# Nanobody substitutions against a beta-helix repeat protein

The target was a right-handed parallel beta-helix repeat-containing protein from Caulobacteraceae.

Target sequence: MTDAANPILTLEPLGPGPTYTRINIWLPQLYIESARAGSQVIENRRFEGCLFEGPAVIIPVARCEFNGCDLGDQQGDPRSLMLAPLGKNRVVGPIAFKNCQFINCRFLGVGFTGEPAFLDDLTQAISGGAAQ

Starting nanobody, numbered sequentially along the chain: QVQLQQSGGGLVQAGGSLRLSCAASGRTFGDYNFGWFRQAPGKEREFVGGILSSVIIITYADSVRGRFTISRDDAKATVYLQMNSLKPEDTAVYYCATAKAGEGLFKETDLDIWGQGTQVTVSS

The predicted pose of the binder on its target:
Amino acid sequence: MTDAANPILTLEPLGPGPTYTRINIWLPQLYIESARAGSQVIENRRFEGCLFEGPAVIIPVARCEFNGCDLGDQQGDPRSLMLAPLGKNRVVGPIAFKNCQFINCRFLGVGFTGEPAFLDDLTQAISGGAAQ
Amino acid sequence: QVQLQQSGGGLVQAGGSLRLSCAASGRTFGDYNFGWFRQAPGKEREFVGGILSSVIIITYADSVRGRFTISRDDAKATVYLQMNSLKPEDTAVYYCATAKAGEGLFKETDLDIWGQGTQVTVSS
């Protein structure tokens, strides 16, 4: 008799990369795999044509690039994706990325935090020149 | 005061490739957003793509997505527009423009400094 405690859905491992191509990535899973490998920061990864799924918040700490990405948008208000710190220090809890490239990726259910200039630039990028 | 010098245009057959350059001088390159715009005869200037510098965010107009690629070389203070799979409708004068990070990229009125323009002609 299979006990209900035994039928655990397991996720196919994402693996160490460093390049991920046209896969779906559940961000909590990516974080857990990186942390188990010894790093609380996701570093030195290239993501090409991937779909990132939340719920999660991302902070690009250093040397990240978002090239041709669809960052998501609820009803045309890009600020729904933004989290600003209330204090001087970084917020706790976001998934940190360092030296990662996101090429033609999409983001679903994902928020973003960082410095005010980054959030302003991100708002502009999501708005896509609509005022032309 | 930053100044922008463009190069790399010309005549190319449909399906071909060109690389445009936009060299910045006079100021710290990394503090600025850079945009590429184009203006075809009889049309308004339109956004092509750009780099937002606070974290590198590179975005494209739908009409060029997947065909054009923007990059930068910090050592040379230069932004590039690599144009592949060119079509006759890509024929235009191409401009680079810049503003400080966080101030905008997509509206002509947000941009402080413009390059001189370079002609790209795509023959069928």

Every structure here was predicted, and every binding outcome was computed rather than measured.

## Round 1: S53A + G102F + F106W

Binder Ser53 grazed target Asp121, to which the backbone of binder Gly102 hydrogen-bonded. Binder Phe106 lay against target Gln124, Ala125, Gly128 and Gly129. When binding was examined, the predicted result was a large loss, and the starting design remained the running best.

The variant could not be placed reliably on the target. Added bulk in CDR3 may have crowded the interface.

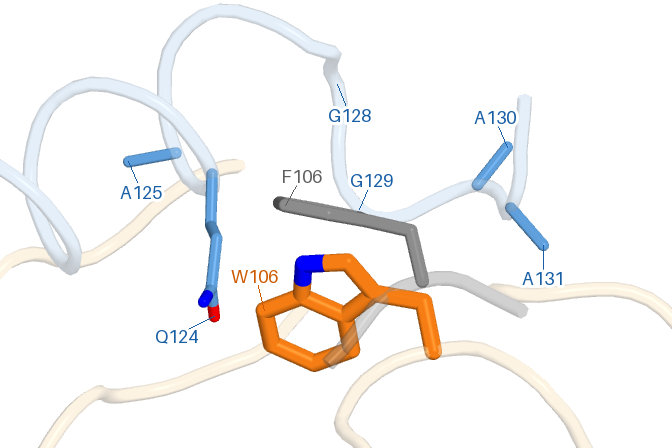
F106W is shown near target Gln124, Ala125, Gly128 and Gly129, with the old side chain gray, the new one orange and target residues blue. These views use one predicted model apiece and draw its polar contacts as dashes; only those that persist from model to model count as bonds in the text.

## Round 2: G104R + F106L + E108P

In the binder, Gly104 brushed target Gln124, Phe106 covered the end of the target helix, and Glu108 had no lasting contact. These substitutions weakened predicted binding and were dropped.

Binder Leu106 reached only target Gln124 and Gly128, while the other two positions gained nothing. The smaller side chain may have buried less surface.

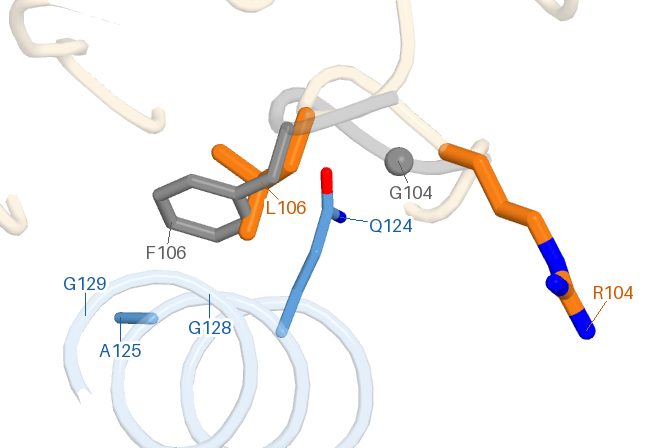
F106L and G104R are shown with target Gln124, Ala125, Gly128 and Gly129.

## Round 3: E103R + E108P

Neither of these CDR3 glutamates touched the target consistently. According to the prediction, the pair of substitutions made the binder far better at holding the target, and the variant became the running best.

The new residues made no stable contacts either, so contacts did not explain the gain. Losing negative charge might have suited a site bearing target Glu65 and Asp121, or proline might have stiffened the loop.

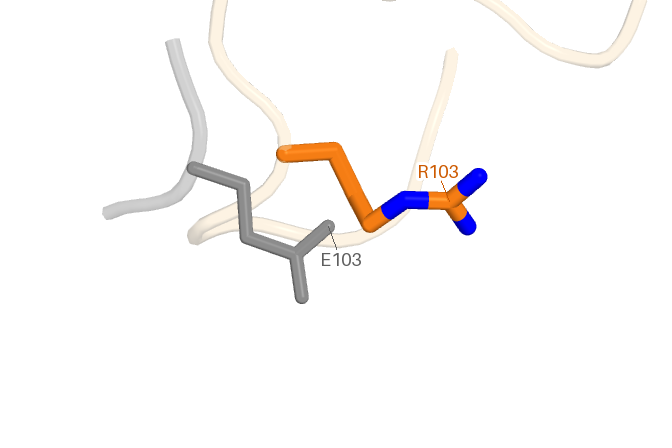
E103R is shown, with no target residue close enough to draw.

## Round 4: S54A + I58V + G104E

In CDR2, Ser54 touched target Ala117 and Phe118 and hydrogen-bonded to target Asp121 through both backbone and side chain. Binder Ile58 paired its backbone with target Phe66 and Gly68 and rested on target Glu65 and Asn67. Binder Gly104 skimmed target Gln124. Under this variant, the modelled interaction was disfavoured, and the running best stood.

Binder Ala54 lost the side-chain bond and the contact with target Phe118, Val58 no longer reached target Glu65, and Glu104 stayed marginal. These losses may have outweighed new contacts from binder Leu52 and Leu105 to target Gln124.

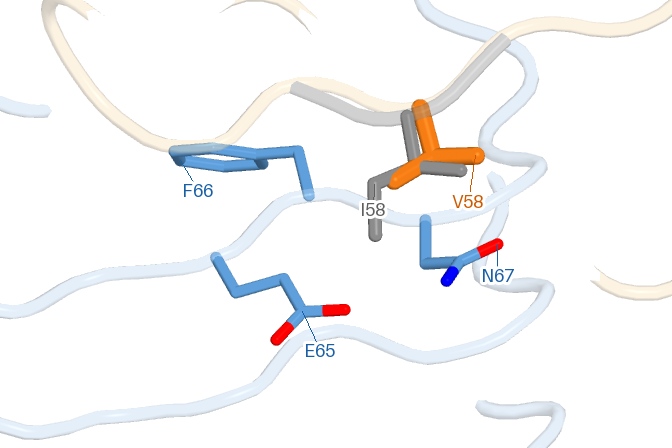
I58V is shown beside target Glu65, Phe66 and Asn67.

## Round 5: L52M + I58L

Binder Leu52, in CDR2, leaned on target Asp121 and Ala125, while binder Ile58 lay along the target strand. This pair was predicted to bind far more loosely and was discarded.

Binder Met52 kept both neighbours, but the pose shifted. Binder Leu58 lacked the backbone pairing, and binder Ser54 and Tyr60 each lost a hydrogen bond, although new bonds to target Asp121 formed elsewhere. Leucine lacks the beta branch that favours strand geometry, which may have loosened the pairing.

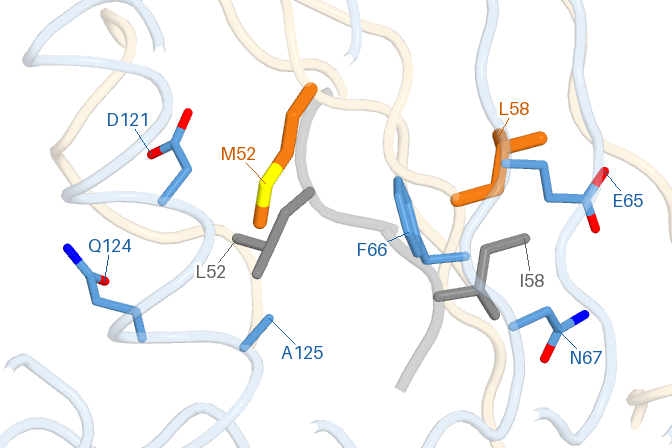
I58L and L52M are shown with target Glu65, Phe66, Asn67, Asp121 and Ala125.

## Round 6: L52P + S54A + I58L

Binder Leu52 and Ser54 met the target helix around Asp121, and binder Ile58 paired with the target strand. In summary, the prediction was a large setback, and nothing was kept.

No dependable pose emerged. Proline may have distorted CDR2, compounding the loss of a hydroxyl and a beta branch.

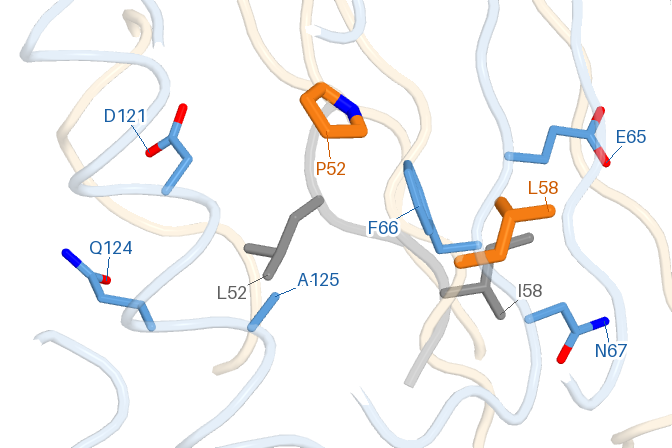
I58L and L52P are shown with target Glu65, Phe66, Asn67, Asp121 and Ala125.

## Round 7: L52M + I56Y

Binder Leu52 touched target Asp121 and Ala125. Binder Ile56 lay against target Glu65 and formed backbone bonds with target Cys64 and Phe66. The computed result for binding was a large loss relative to the running best, which stayed in place.

Both positions kept their contacts and binder Met52 added target Gln124, but binder Ser54 came away from target Ala117. So small a change did little to explain so large a loss.

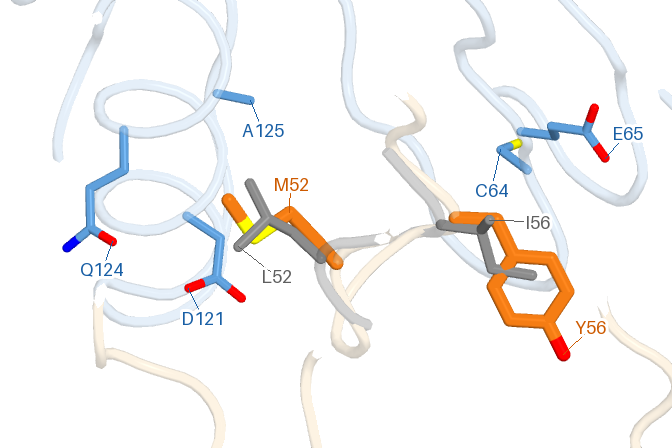
I56Y and L52M are shown with target Cys64, Glu65, Asp121, Gln124 and Ala125.

## Round 8: F106L

In the running best, binder Phe106 rested on target Gln124 and Gly128. What F106L did to predicted binding was weaken it, so phenylalanine stayed.

Leucine retained only target Gly128. This isolated substitution suggested that a broad, flat ring covered the helix end better than a smaller aliphatic group.

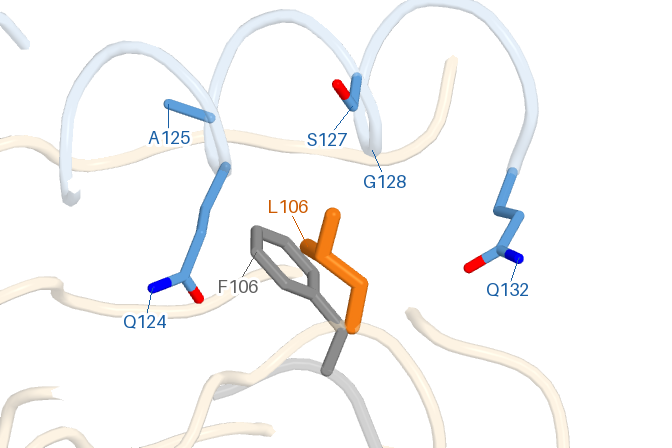
F106L is shown near target Gln124, Ala125 and Gly128.

## Round 9: V55W

Binder Val55, in CDR2, nestled among target Pro60, Cys64, Phe66 and Phe118. According to the prediction, V55W left the binder far worse at holding the target, and it was dropped.

Tryptophan made only a backbone bond with target Arg63. The pose shifted, and binder Leu52 and Ser54 lost helix contacts while binder Asn33 and Gly102 bonded to target Asp121. The hydrophobic pocket was probably too small for an indole ring.

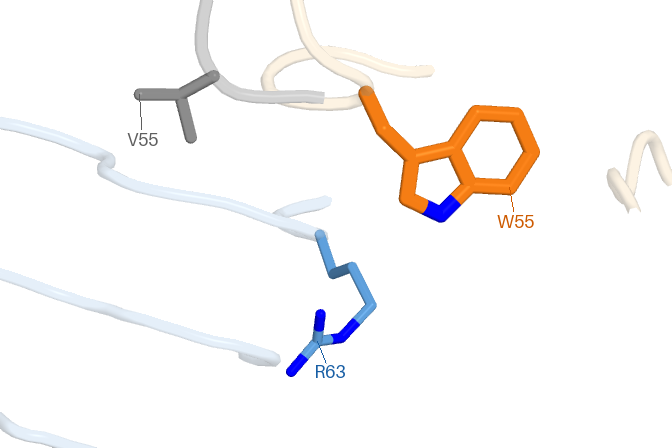
V55W is shown with target Arg63, with the old binder laid onto the new pose.

## Round 10: S54T + I57H + I58L

Binder Ile57 sat against target Phe118, Asp121 and Leu122. Binder Ser54 bonded to that same aspartate, and binder Ile58 to the target strand. Under this variant, interaction was predicted to be strongly disfavoured, and the running best was retained.

The variant had no reliable placement. Polar histidine may have suited the hydrophobic patch poorly, though its effect was not isolated.

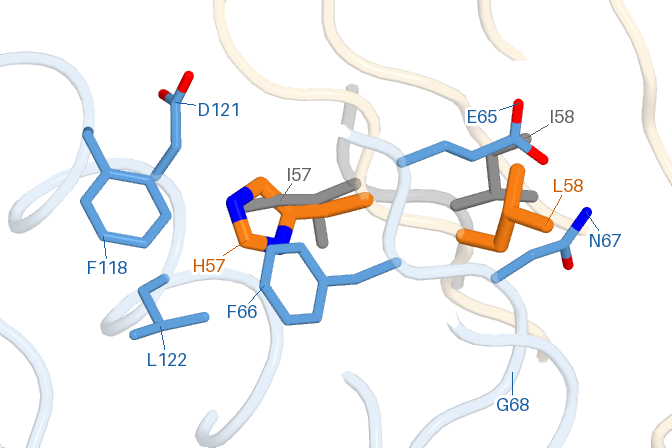
I57H and I58L are shown near target Phe66, Asn67, Phe118 and Leu122, with the variant laid onto the earlier design's pose.

## Round 11: N33D + S54G + P108D

Binder Ser54 bonded twice to target Asp121, whereas Asn33 in CDR1 and Pro108 in CDR3 had no persistent contacts. This combination was expected to bind much more loosely and was set aside.

The pose was too uncertain to assign contacts. Glycine removed the hydroxyl, and the two added negative charges may have repelled the target's acidic residues.

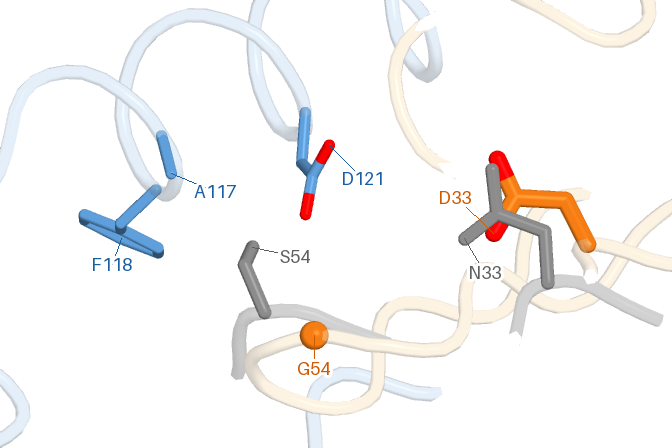
S54G and N33D are shown with target Ala117, Phe118 and Asp121.

## Round 12: L52H

Binder Leu52 lay against target Asp121 and Ala125. L52H amounted to a large predicted setback, so leucine stayed.

Histidine kept both neighbours, and binder Arg65 gained a bond to the backbone of target Gly68, so the contacts did not account for the loss. Partly burying a polar ring may have been costly.

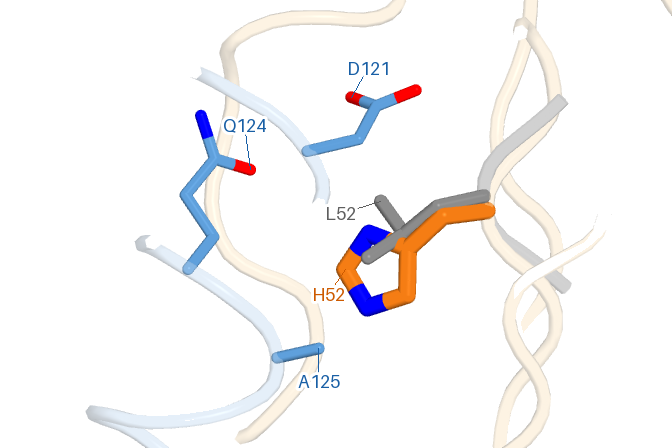
L52H is shown beside target Asp121, Gln124 and Ala125.

## Round 13: G104R

Binder Gly104 made only glancing contact with target Gln124. When binding was examined, the predicted result was a gain over the running best, and G104R was carried forward.

Arginine lay against target Gln124 and Gln132, and binder Leu52 and the Arg103 backbone also engaged target Gln124. The long side chain probably reached surface that glycine could not. Its companions or the different background may have hidden this benefit in round 2.

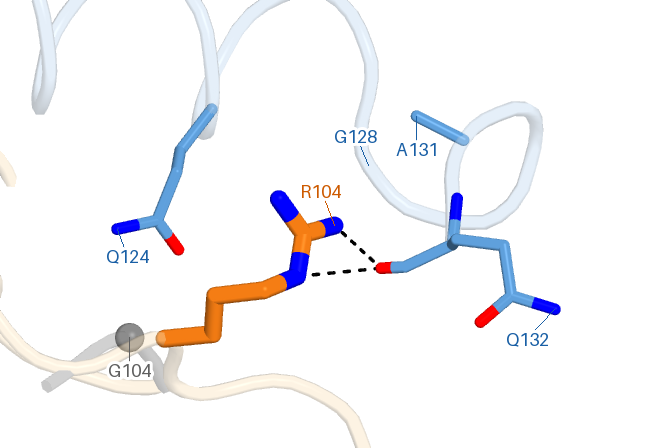
G104R is shown with target Gln124, Gly128, Ala131 and Gln132.

## Round 14: L111M

Binder Leu111, in CDR3, had no regular contact with the target. The effect of L111M was to weaken computed binding, and it was not kept.

Methionine made no lasting contact either, but binder Arg104 lost target Gln132. An indirect change in loop shape was one possible cause.

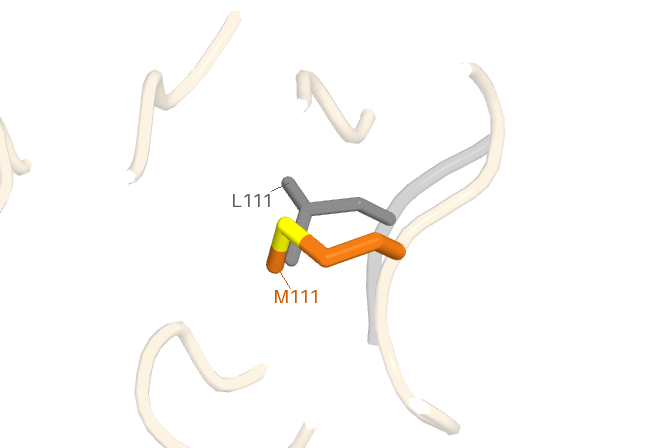
L111M is shown, with no target residue near enough to appear.

## Round 15: F106L

Binder Phe106, now in a loop containing Arg104, still touched target Gln124 and Gly128. According to the prediction, F106L made the binder worse at holding the target, and it was again dropped.

This time leucine kept both contacts, but binder Arg103 lost its backbone bond to target Gln124, and binder Arg104 left target Gln132. The ring may have supported the surrounding loop as well as covering the target.

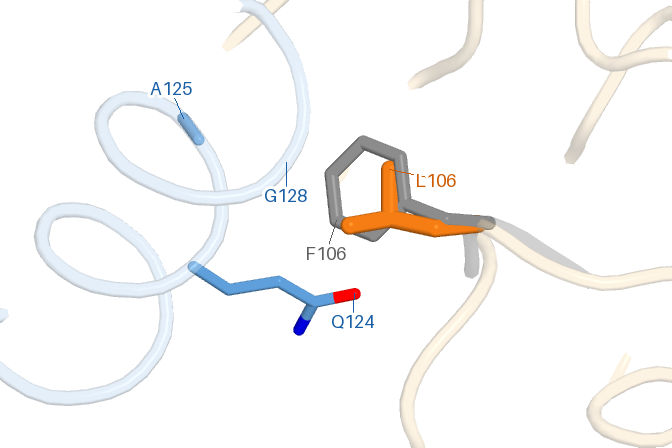
F106L is shown beside target Gln124, Ala125 and Gly128.

## Round 16: S54M + I56K

Binder Ser54 hydrogen-bonded to target Asp121 and the backbone of target Ala117. Binder Ile56 touched target Glu65 and paired with target Cys64 and Phe66. Under this variant, the modelled interaction was heavily disfavoured, leaving the running best unchanged.

Binder Lys56 formed a salt bridge with target Glu65 but lost the bond to target Cys64. Binder Met54 kept only the backbone bond to target Asp121 out of serine's hydrogen bonds. The new charge pair apparently could not repay these losses.

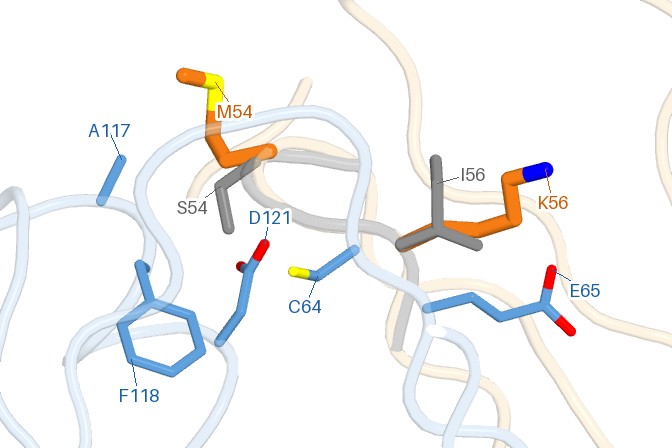
S54M and I56K are shown with target Cys64, Glu65, Ala117, Phe118 and Asp121.

## Round 17: G30D + A101K + L105I

Gly30 in CDR1 and Ala101 in CDR3 had no stable target contacts, while the backbone of binder Leu105 bonded to target Gln124. This variant was predicted to bind more tightly and became the running best.

Binder Asp30 and Lys101 gained no contacts, and Ile105 only grazed target Gln124. Binder Leu52 and Arg103 lost target Gln124, and binder Arg104 exchanged target Gln132 for packing and a hydrogen bond at target Gly129. The contacts did not clearly explain the gain, and no single substitution could be credited.

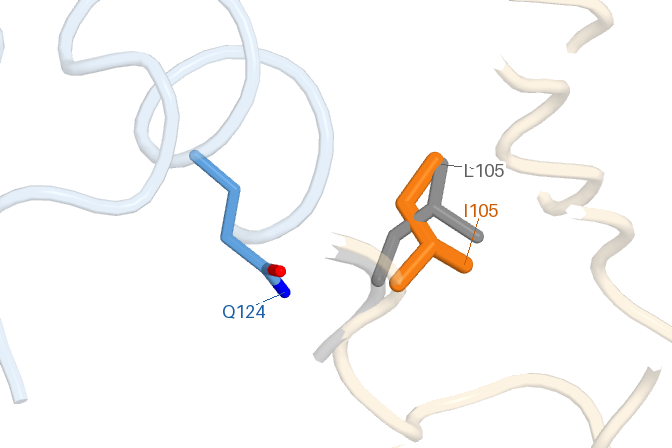
L105I is shown next to target Gln124.

## The final design

The overall best came from round 17 and carried G30D + A101K + E103R + G104R + L105I + E108P. Its interface was modelled with confidence, and its predicted binding was far better than at the start.

Final sequence: QVQLQQSGGGLVQAGGSLRLSCAASGRTFDDYNFGWFRQAPGKEREFVGGILSSVIIITYADSVRGRFTISRDDAKATVYLQMNSLKPEDTAVYYCATAKKGRRIFKPTDLDIWGQGTQVTVSS

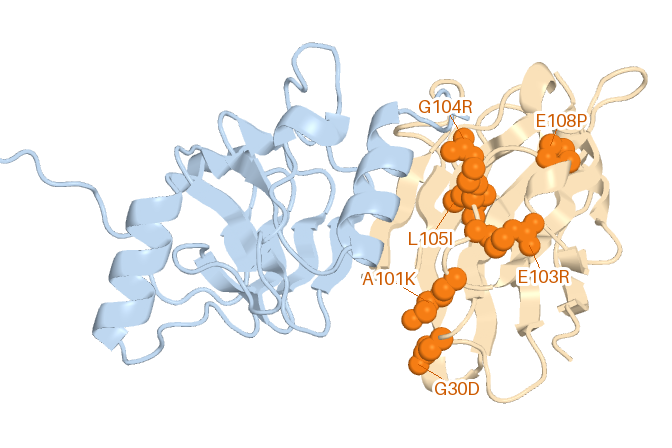
The whole final complex is shown with the target pale blue, the binder pale orange and the side chains that differ from the start as orange spheres.

## What this target wanted from a binder

The predictions favoured leaving CDR2 intact as the core of the interface. Beta-branched Ile56 and Ile58 in the binder paired with the target backbone from Cys64 to Gly68, helped by a hydrogen bond from framework Tyr60 to target Asn67. Compact, hydrophobic Val55 and Ile57 in the binder covered the patch around target Phe66, Phe118 and Leu122. Beside target Asp121, the binder did best with serine's small hydroxyl side chain at 54 and leucine at 52.

In CDR3, the predictions favoured phenylalanine at 106 and a long arginine at 104, both near the end of the target helix. The other retained substitutions, including the removal of two CDR3 glutamates, were supported only as groups.

The predictions argued directly against tryptophan at binder position 55, histidine at 52, leucine at 106 and methionine at 111. Every combination that replaced binder Ser54 or a CDR2 isoleucine also lowered predicted binding, even when it added a salt bridge.